Student: A tryptophan on a helix, next to a strand, marks this site on a putative bacterial restriction endonuclease domain-containing protein. The binder is a nanobody, numbered sequentially rather than by an antibody scheme.

The target is MGEGPGYWPAAPDLVVEVMSPSDRLTPVAKKVRDWLEAGTRIVIVVNSRRRNVTVHKPDEEPTIPTEEDTLDGGDVVPGWEMPVKNIFN

The starting nanobody is QVQLQESGGGLVQAGGSLRLSCAASGITISNSDMAWYRQTPGKQRERIAIIKSDGSTEYVDSVKGRFTISRDDAKNTMYLQMNSLIPEDTAVYYCNLFNFGPSQLMIFWGRGTQVTVSS

The predicted pose of the binder on its target:
Amino acid sequence: MGEGPGYWPAAPDLVVEVMSPSDRLTPVAKKVRDWLEAGTRIVIVVNSRRRNVTVHKPDEEPTIPTEEDTLDGGDVVPGWEMPVKNIFN
Amino acid sequence: QVQLQESGGGLVQAGGSLRLSCAASGITISNSDMAWYRQTPGKQRERIAIIKSDGSTEYVDSVKGRFTISRDDAKNTMYLQMNSLIPEDTAVYYCNLFNFGPSQLMIFWGRGTQVTVSS
Repeated sequence: MGEGPGYWPAAPDLVVEVMSPSDRLTPVAKKVRDWLEAGTRIVIVVNSRRRNVTVHKPDEEPTIPTEEDTLDGGDVVPGWEMPVKNIFN
Repeated sequence: QVQLQESGGGLVQAGGSLRLSCAASGITISNSDMAWYRQTPGKQRERIAIIKSDGSTEYVDSVKGRFTISRDDAKNTMYLQMNSLIPEDTAVYYCNLFNFGPSQLMIFWGRGTQVTVSS
């Protein structure tokens, strides 16, 4: 991502990653770190088995909204909302 | 890698028209929802039009009847036809793309194109 003049392909501004049952903690954590280092401003990890999400932002502790909460894009994607329960239907 | 490139902005007199384009590369838009946002200095970006992968569209009231969002999946490009422009439409216009993959949703912004409507 940081190679040469200009970062022609941009990292996504927001990513939602859905864990499969075979995903291990270390590879998912590495994906999150890689996206944040590449410039992604919000990474959302969906755990379908536990029916929750974890929200990662640069230099912040992750937050864990529950099924009753609504994700939003904040100032990164204004007006975008996703009720957590709708992810798990 | 993914890039969104807006074009078609510029200076236009009130009552005139412009057509904005957002060309995507590194990603195929057929499985994506896309939107146009605009931003004036000191304000938050506002979403003004959406076109979903199934072709359905939505608009905010301030642009309904004047703006038309469209997509051409064969050219991998989204458009915004802007008619009957007024000075209040002056803004930077941004392309926004929601890509739906099998295990990922990725959201990308373009860099924006300036539209200036003079009275």

How do they meet?

Tutor: The binder's CDR3 loop pairs, backbone to backbone, with the target strand from Asp13 to Val18, near that tryptophan, Trp35. All structures here, and all gains or losses in binding, are computed rather than measured.

Student: Round one changes the binder's phenylalanine 98 to leucine, isoleucine 107 to leucine and phenylalanine 108 to serine. What happens?

Tutor: It is predicted to bind much more weakly, with no reliable placement. Originally, Phe98 rests on target Val77 and Trp80, Ile107 on target Leu14 and Val77, and Phe108 on target Ala11 and Pro12. Removing aromatic rings may cost hydrophobic contact, but the changes cannot be separated.

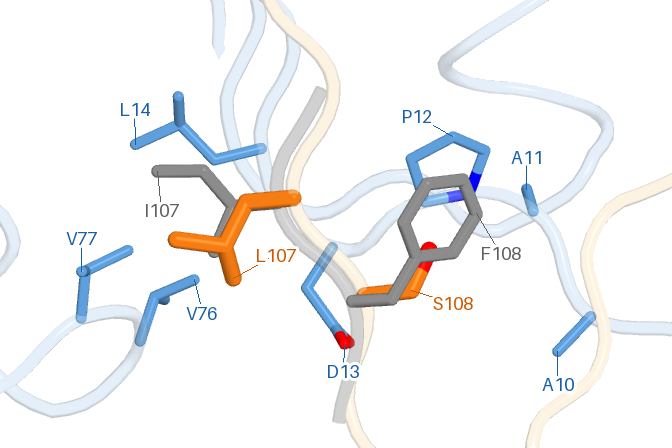
Isoleucine 107 to leucine and phenylalanine 108 to serine near target Pro12, Leu14 and Val77, with old side chains gray, new ones orange and target residues blue. The close-ups each come from a single predicted structure, whose polar contacts are dashed; the text goes by what most predictions agree on, which may be fewer bonds.

Student: What about methionine 106 to leucine?

Tutor: That is predicted to be advantageous, and it becomes the baseline. Methionine touches target Pro12, while leucine also reaches target Val15 and Trp35. Its branched end probably fills this hydrophobic patch better.

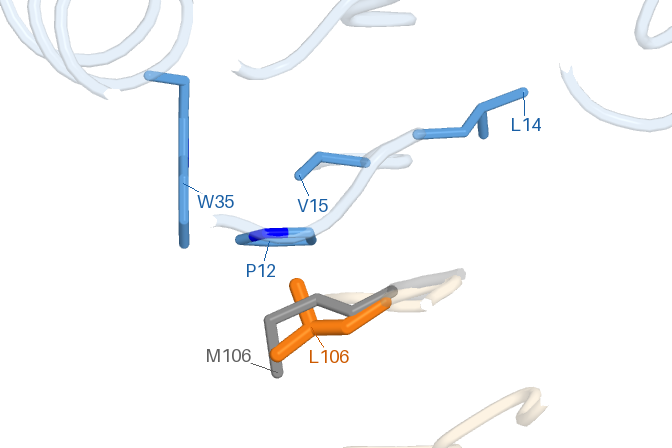
Methionine 106 to leucine beside target Pro12, Val15 and Trp35.

Student: And phenylalanine 98 to valine, glutamine 104 to histidine and leucine 106 to isoleucine?

Tutor: Together they are predicted to be very damaging, so they are dropped. The binder finds no dependable position. Possibly Gln104's hydrogen bond to target Glu17 suffers, or isoleucine, branching nearer the backbone, fits leucine's patch poorly.

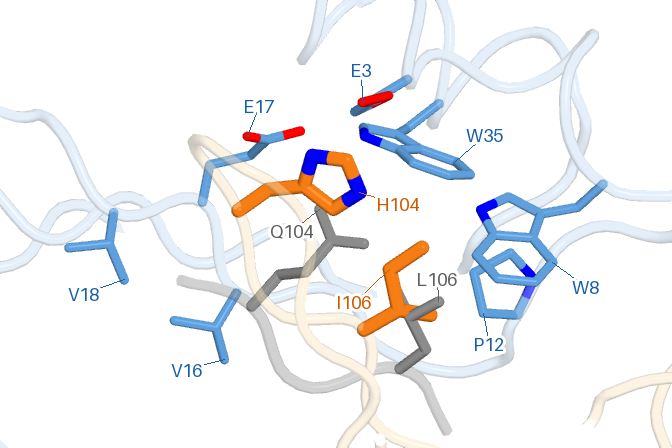
Leucine 106 to isoleucine and glutamine 104 to histidine near target Pro12, Glu17 and Trp35.

Student: Next comes glutamate 58 to aspartate, serine 103 to lysine and leucine 106 to proline.

Tutor: Much weaker binding is predicted, without a trustworthy pose, and the baseline stands. Glu58, in CDR2, has no lasting target contact, while Ser103 bonds to target Val18 through its backbone. Proline is the natural suspect, since it lacks a backbone NH and tends to disrupt paired strands.

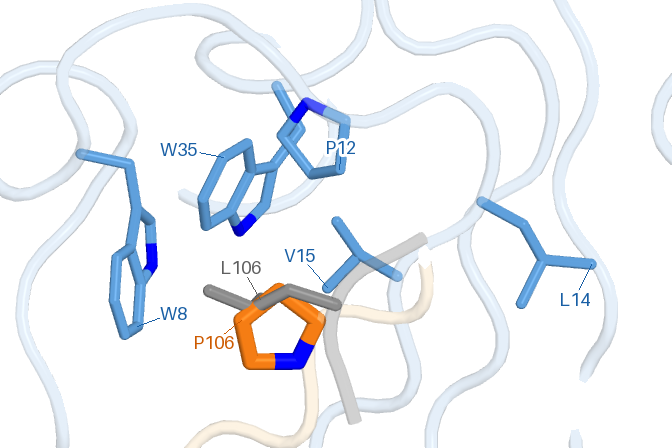
Leucine 106 to proline near target Pro12, Val15 and Trp35.

Student: How about glycine 26 to valine, serine 103 to lysine and phenylalanine 108 to tryptophan?

Tutor: This version is predicted to bind more tightly, and all three changes are kept. Val26, in CDR1, meets target Pro9, where glycine had no steady contact. Lys103 keeps the backbone bond to target Val18 and now packs against it. Trp108 retains target Ala11 and Pro12, adds target Trp8, and hydrogen-bonds to the backbone of target Ala10 and Ala11. Its larger ring and NH plausibly suit that loop, though credit is shared. The binder also shifts, and its Gln44 bonds to target Glu81.

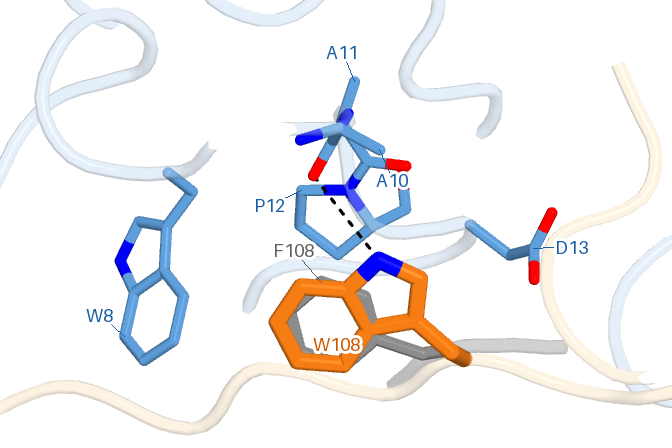
Phenylalanine 108 to tryptophan beside target Trp8, Ala10, Ala11 and Pro12.

Student: Then glutamate 58 to aspartate, glycine 101 to threonine and isoleucine 107 to tyrosine?

Tutor: The set is predicted to be advantageous and forms the new baseline. Positions 58 and 101 make no steady target contact before or after. Tyr107, like isoleucine, pairs with the backbone of target Asp13 and Leu14 and packs on Leu14. Lys103's side chain moves from target Val18 to Met1. These contacts do not explain the gain.

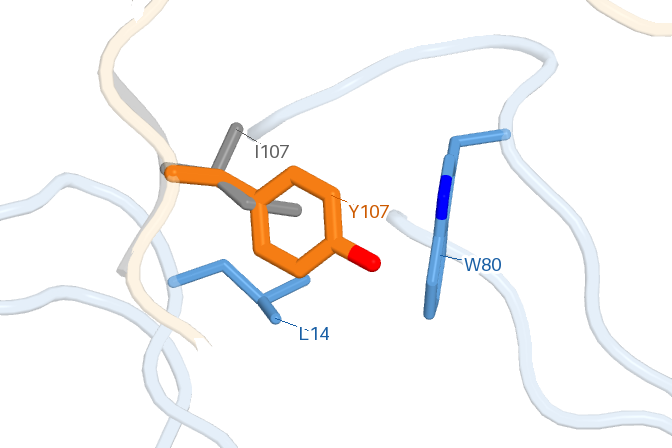
Isoleucine 107 to tyrosine near target Leu14 and Trp80.

Student: Suppose we take valine 26 to glycine, tyrosine 107 to isoleucine and tryptophan 108 to phenylalanine.

Tutor: The result is predicted to bind far more weakly and is discarded. Gly26 leaves target Pro9 and Ala10, Phe108 loses target Trp8 and the loop hydrogen bonds, and the binder shifts. Ile107 gains target Val77, apparently too little to compensate.

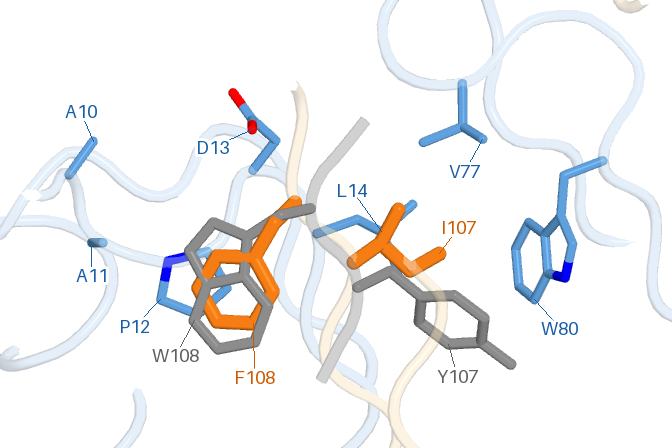
Tyrosine 107 to isoleucine and tryptophan 108 to phenylalanine near target Ala11, Pro12, Leu14 and Val77.

Student: What does leucine 105 to glutamate do?

Tutor: It is predicted to be damaging, so leucine stays. Both residues pair with and pack on target Val16, but a charge probably sits less comfortably against valine. The binder's Lys103 and Gln104 also lose target Met1 and Gly2, respectively.

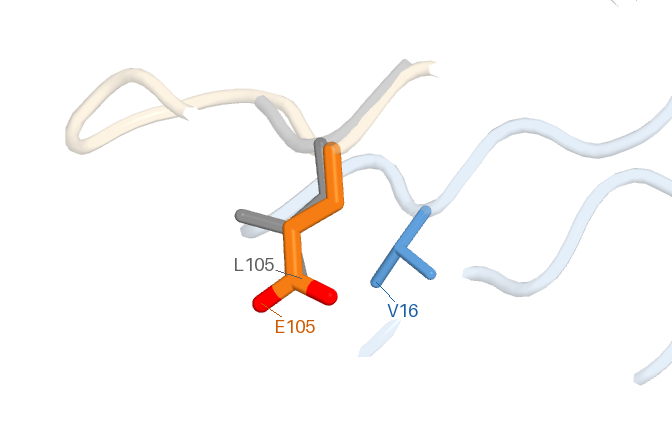
Leucine 105 to glutamate beside target Val16.

Student: And proline 102 to asparagine, leucine 105 to phenylalanine and leucine 106 to phenylalanine?

Tutor: They are predicted to make the nanobody bind more weakly, and none is kept. Pro102 only grazes target Val18, whereas asparagine bonds to target Glu3. The phenylalanines keep the leucines' partners: target Val16 for 105, and target Trp8, Pro12, Val15 and Trp35 for 106. Lys103 loses target Met1, but the contacts give no clear cause.

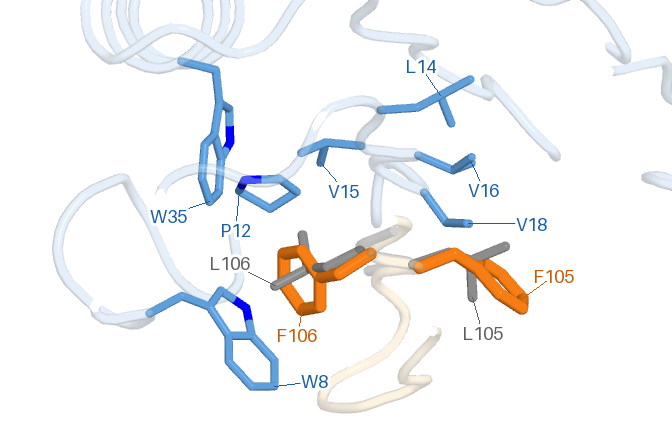
Leucines 105 and 106 to phenylalanine near target Pro12, Val15, Val16 and Trp35.

Student: What of isoleucine 27 to valine, proline 102 to phenylalanine and tryptophan 108 to methionine?

Tutor: These are predicted to be highly damaging and are set aside. No credible pose emerges. Valine shortens a side chain touching target Ala10, phenylalanine frees a backbone that proline restrained, and methionine lacks Trp108's ring and NH. Any could contribute.

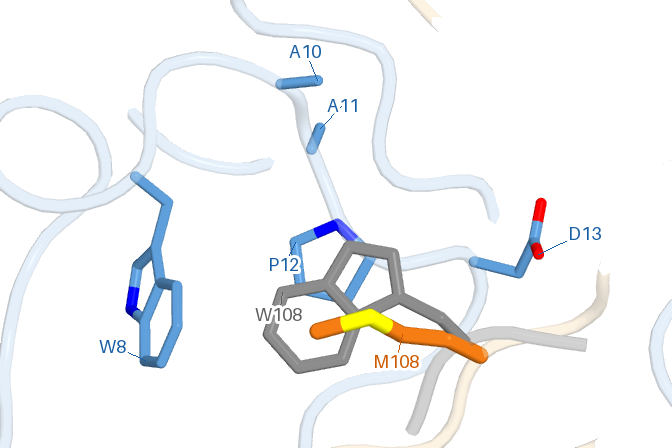
Tryptophan 108 to methionine near target Trp8, Ala10, Ala11 and Pro12.

Student: Now glutamine 104 to serine, tyrosine 107 to isoleucine and tryptophan 108 to phenylalanine?

Tutor: Binding is predicted to be much weaker, leaving the baseline unchanged. Ser104 still bonds to target Glu17 but loses target Gly2 and Glu3. Ile107 adds target Val77 as the binder shifts. Phe108 packs on tryptophan's partners without its hydrogen bonds, hinting that packing alone is insufficient.

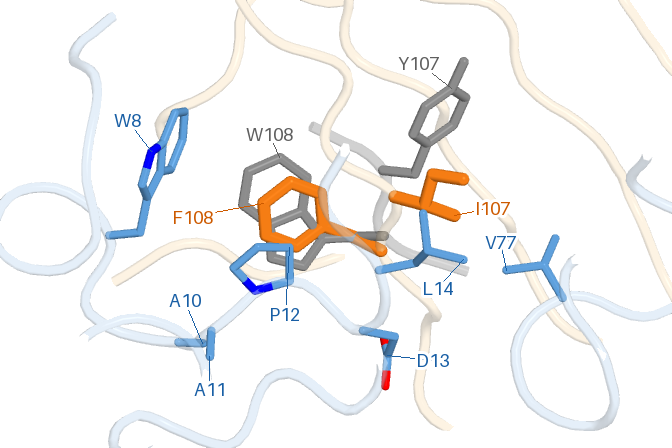
Tryptophan 108 to phenylalanine and tyrosine 107 to isoleucine near target Trp8, Pro12, Leu14 and Val77.

Student: How do valine 26 to histidine, leucine 106 to valine and tyrosine 107 to phenylalanine fare?

Tutor: They are predicted to be severely damaging and are not adopted. His26 loses target Ala10 and merely brushes target Pro9. The shorter Val106 no longer reaches target Trp35, while Phe107 keeps tyrosine's contacts. Lost hydrophobic packing is a plausible reason.

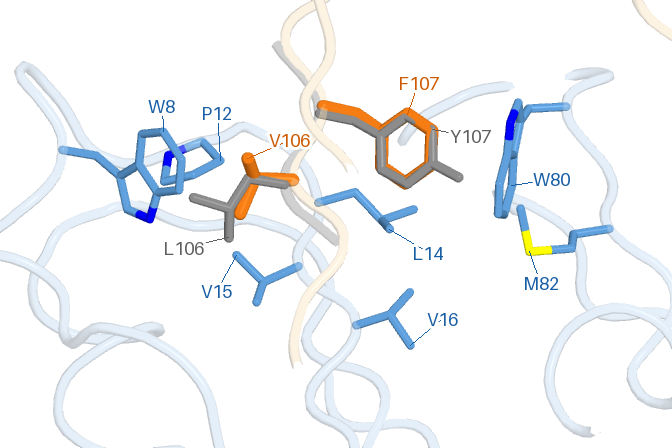
Leucine 106 to valine and tyrosine 107 to phenylalanine near target Pro12, Leu14 and Val15.

Student: And isoleucine 27 to methionine?

Tutor: It is predicted to be tolerated, with binding about the same, so isoleucine remains. Methionine keeps target Ala10 and adds target Trp8 and Pro9. Perhaps ordering its flexible chain offsets the extra contact.

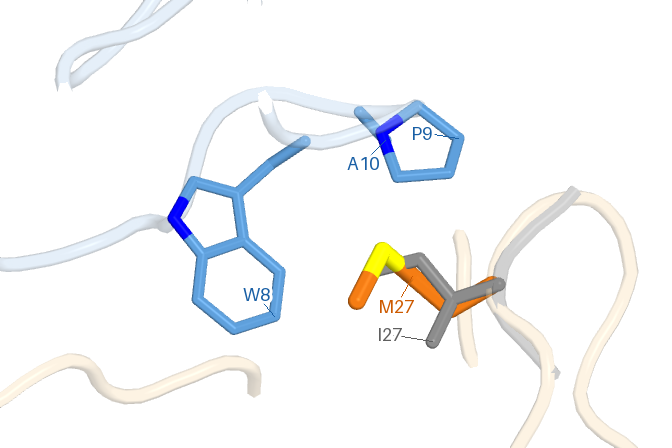
Isoleucine 27 to methionine beside target Trp8, Pro9 and Ala10.

Student: What about glutamine 104 to arginine?

Tutor: Arginine is predicted to bind more weakly, so glutamine stays. It keeps the bond to target Glu3's backbone, forms a salt bridge with target Glu17 and touches target Trp35. However, it loses target Gly2 and approaches the positive target Lys31. Repulsion may cancel the bridge's benefit.

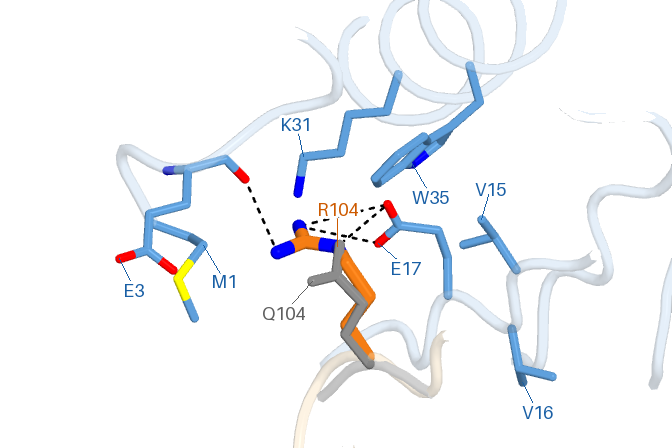
Glutamine 104 to arginine near target Glu3, Glu17, Lys31 and Trp35.

Student: Then lysine 103 to leucine, leucine 105 to isoleucine and leucine 106 to asparagine?

Tutor: The combination is predicted to be very damaging, has no reliable placement and is dropped. All three lie in the stretch that pairs with the target strand. Polar asparagine seems ill suited to the patch around target Val15 and Trp35, though it is not tested alone.

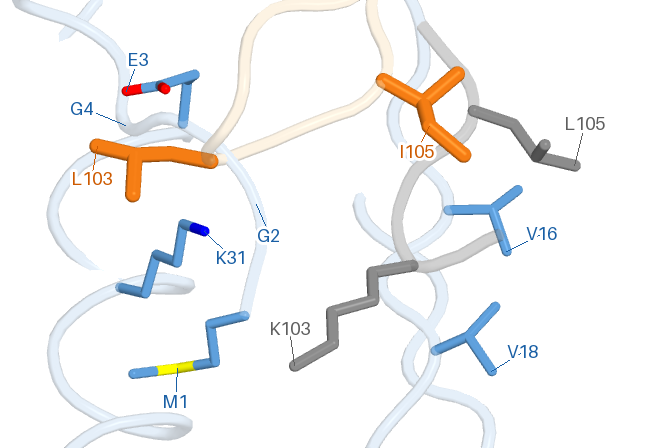
Leucine 105 to isoleucine and lysine 103 to leucine, overlaid on the baseline pose near target Met1, Val16 and Val18.

Student: And isoleucine 27 to valine, asparagine 99 to valine and glutamine 104 to isoleucine?

Tutor: This variant is predicted to bind far more weakly and is not kept. Val27 loses target Ala10, and Val99 scarcely reaches target Trp8, on which asparagine packs. Ile104 touches target Val15, Glu17 and Trp35 but cannot make glutamine's side-chain hydrogen bonds. Lys103's new salt bridge with target Asp23 apparently does not compensate.

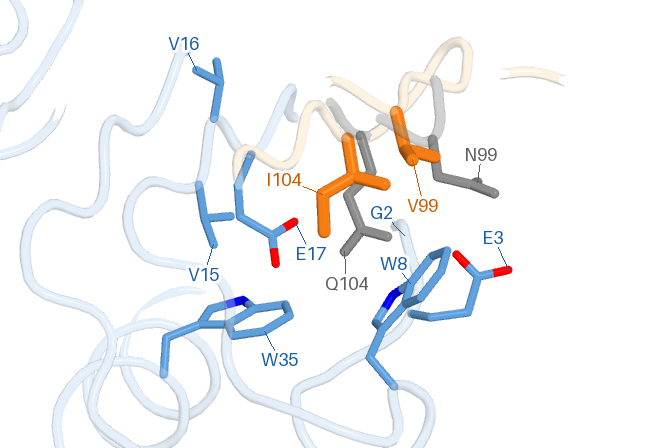
Glutamine 104 to isoleucine and asparagine 99 to valine near target Glu3, Trp8, Glu17 and Trp35.

Student: Which design is best overall?

Tutor: The round six baseline, carrying Val26, Asp58, Thr101, Lys103, Leu106, Tyr107 and Trp108. It is predicted to bind much more tightly than the start, with moderate confidence in its interface.

Its sequence is QVQLQESGGGLVQAGGSLRLSCAASVITISNSDMAWYRQTPGKQRERIAIIKSDGSTDYVDSVKGRFTISRDDAKNTMYLQMNSLIPEDTAVYYCNLFNFTPKQLLYWWGRGTQVTVSS

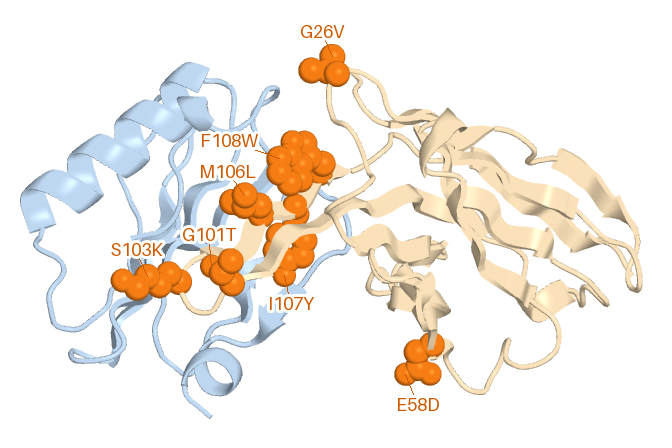
The final complex, with the target pale blue, the binder pale orange and side chains that differ from the start as orange spheres.

Student: So what does this target want?

Tutor: The predictions favor a CDR3 whose backbone, from 103 to 109, pairs along target Asp13 to Val18. Single changes support neutral glutamine over arginine at 104, beside target Glu17 and Lys31; leucine over glutamate at 105, against target Val16; and leucine over methionine at 106, reaching target Val15 and Trp35.

Grouped changes suggest, less firmly, tryptophan at 108 to pack and hydrogen-bond against the target loop from Trp8 to Pro12, valine at 26 beside it, and tyrosine at 107 over target Leu14. Position 27 accepts isoleucine or methionine. The predictions argue against positive charge at 104, negative charge at 105, proline or short or polar side chains at 106, and anything smaller than tryptophan at 108.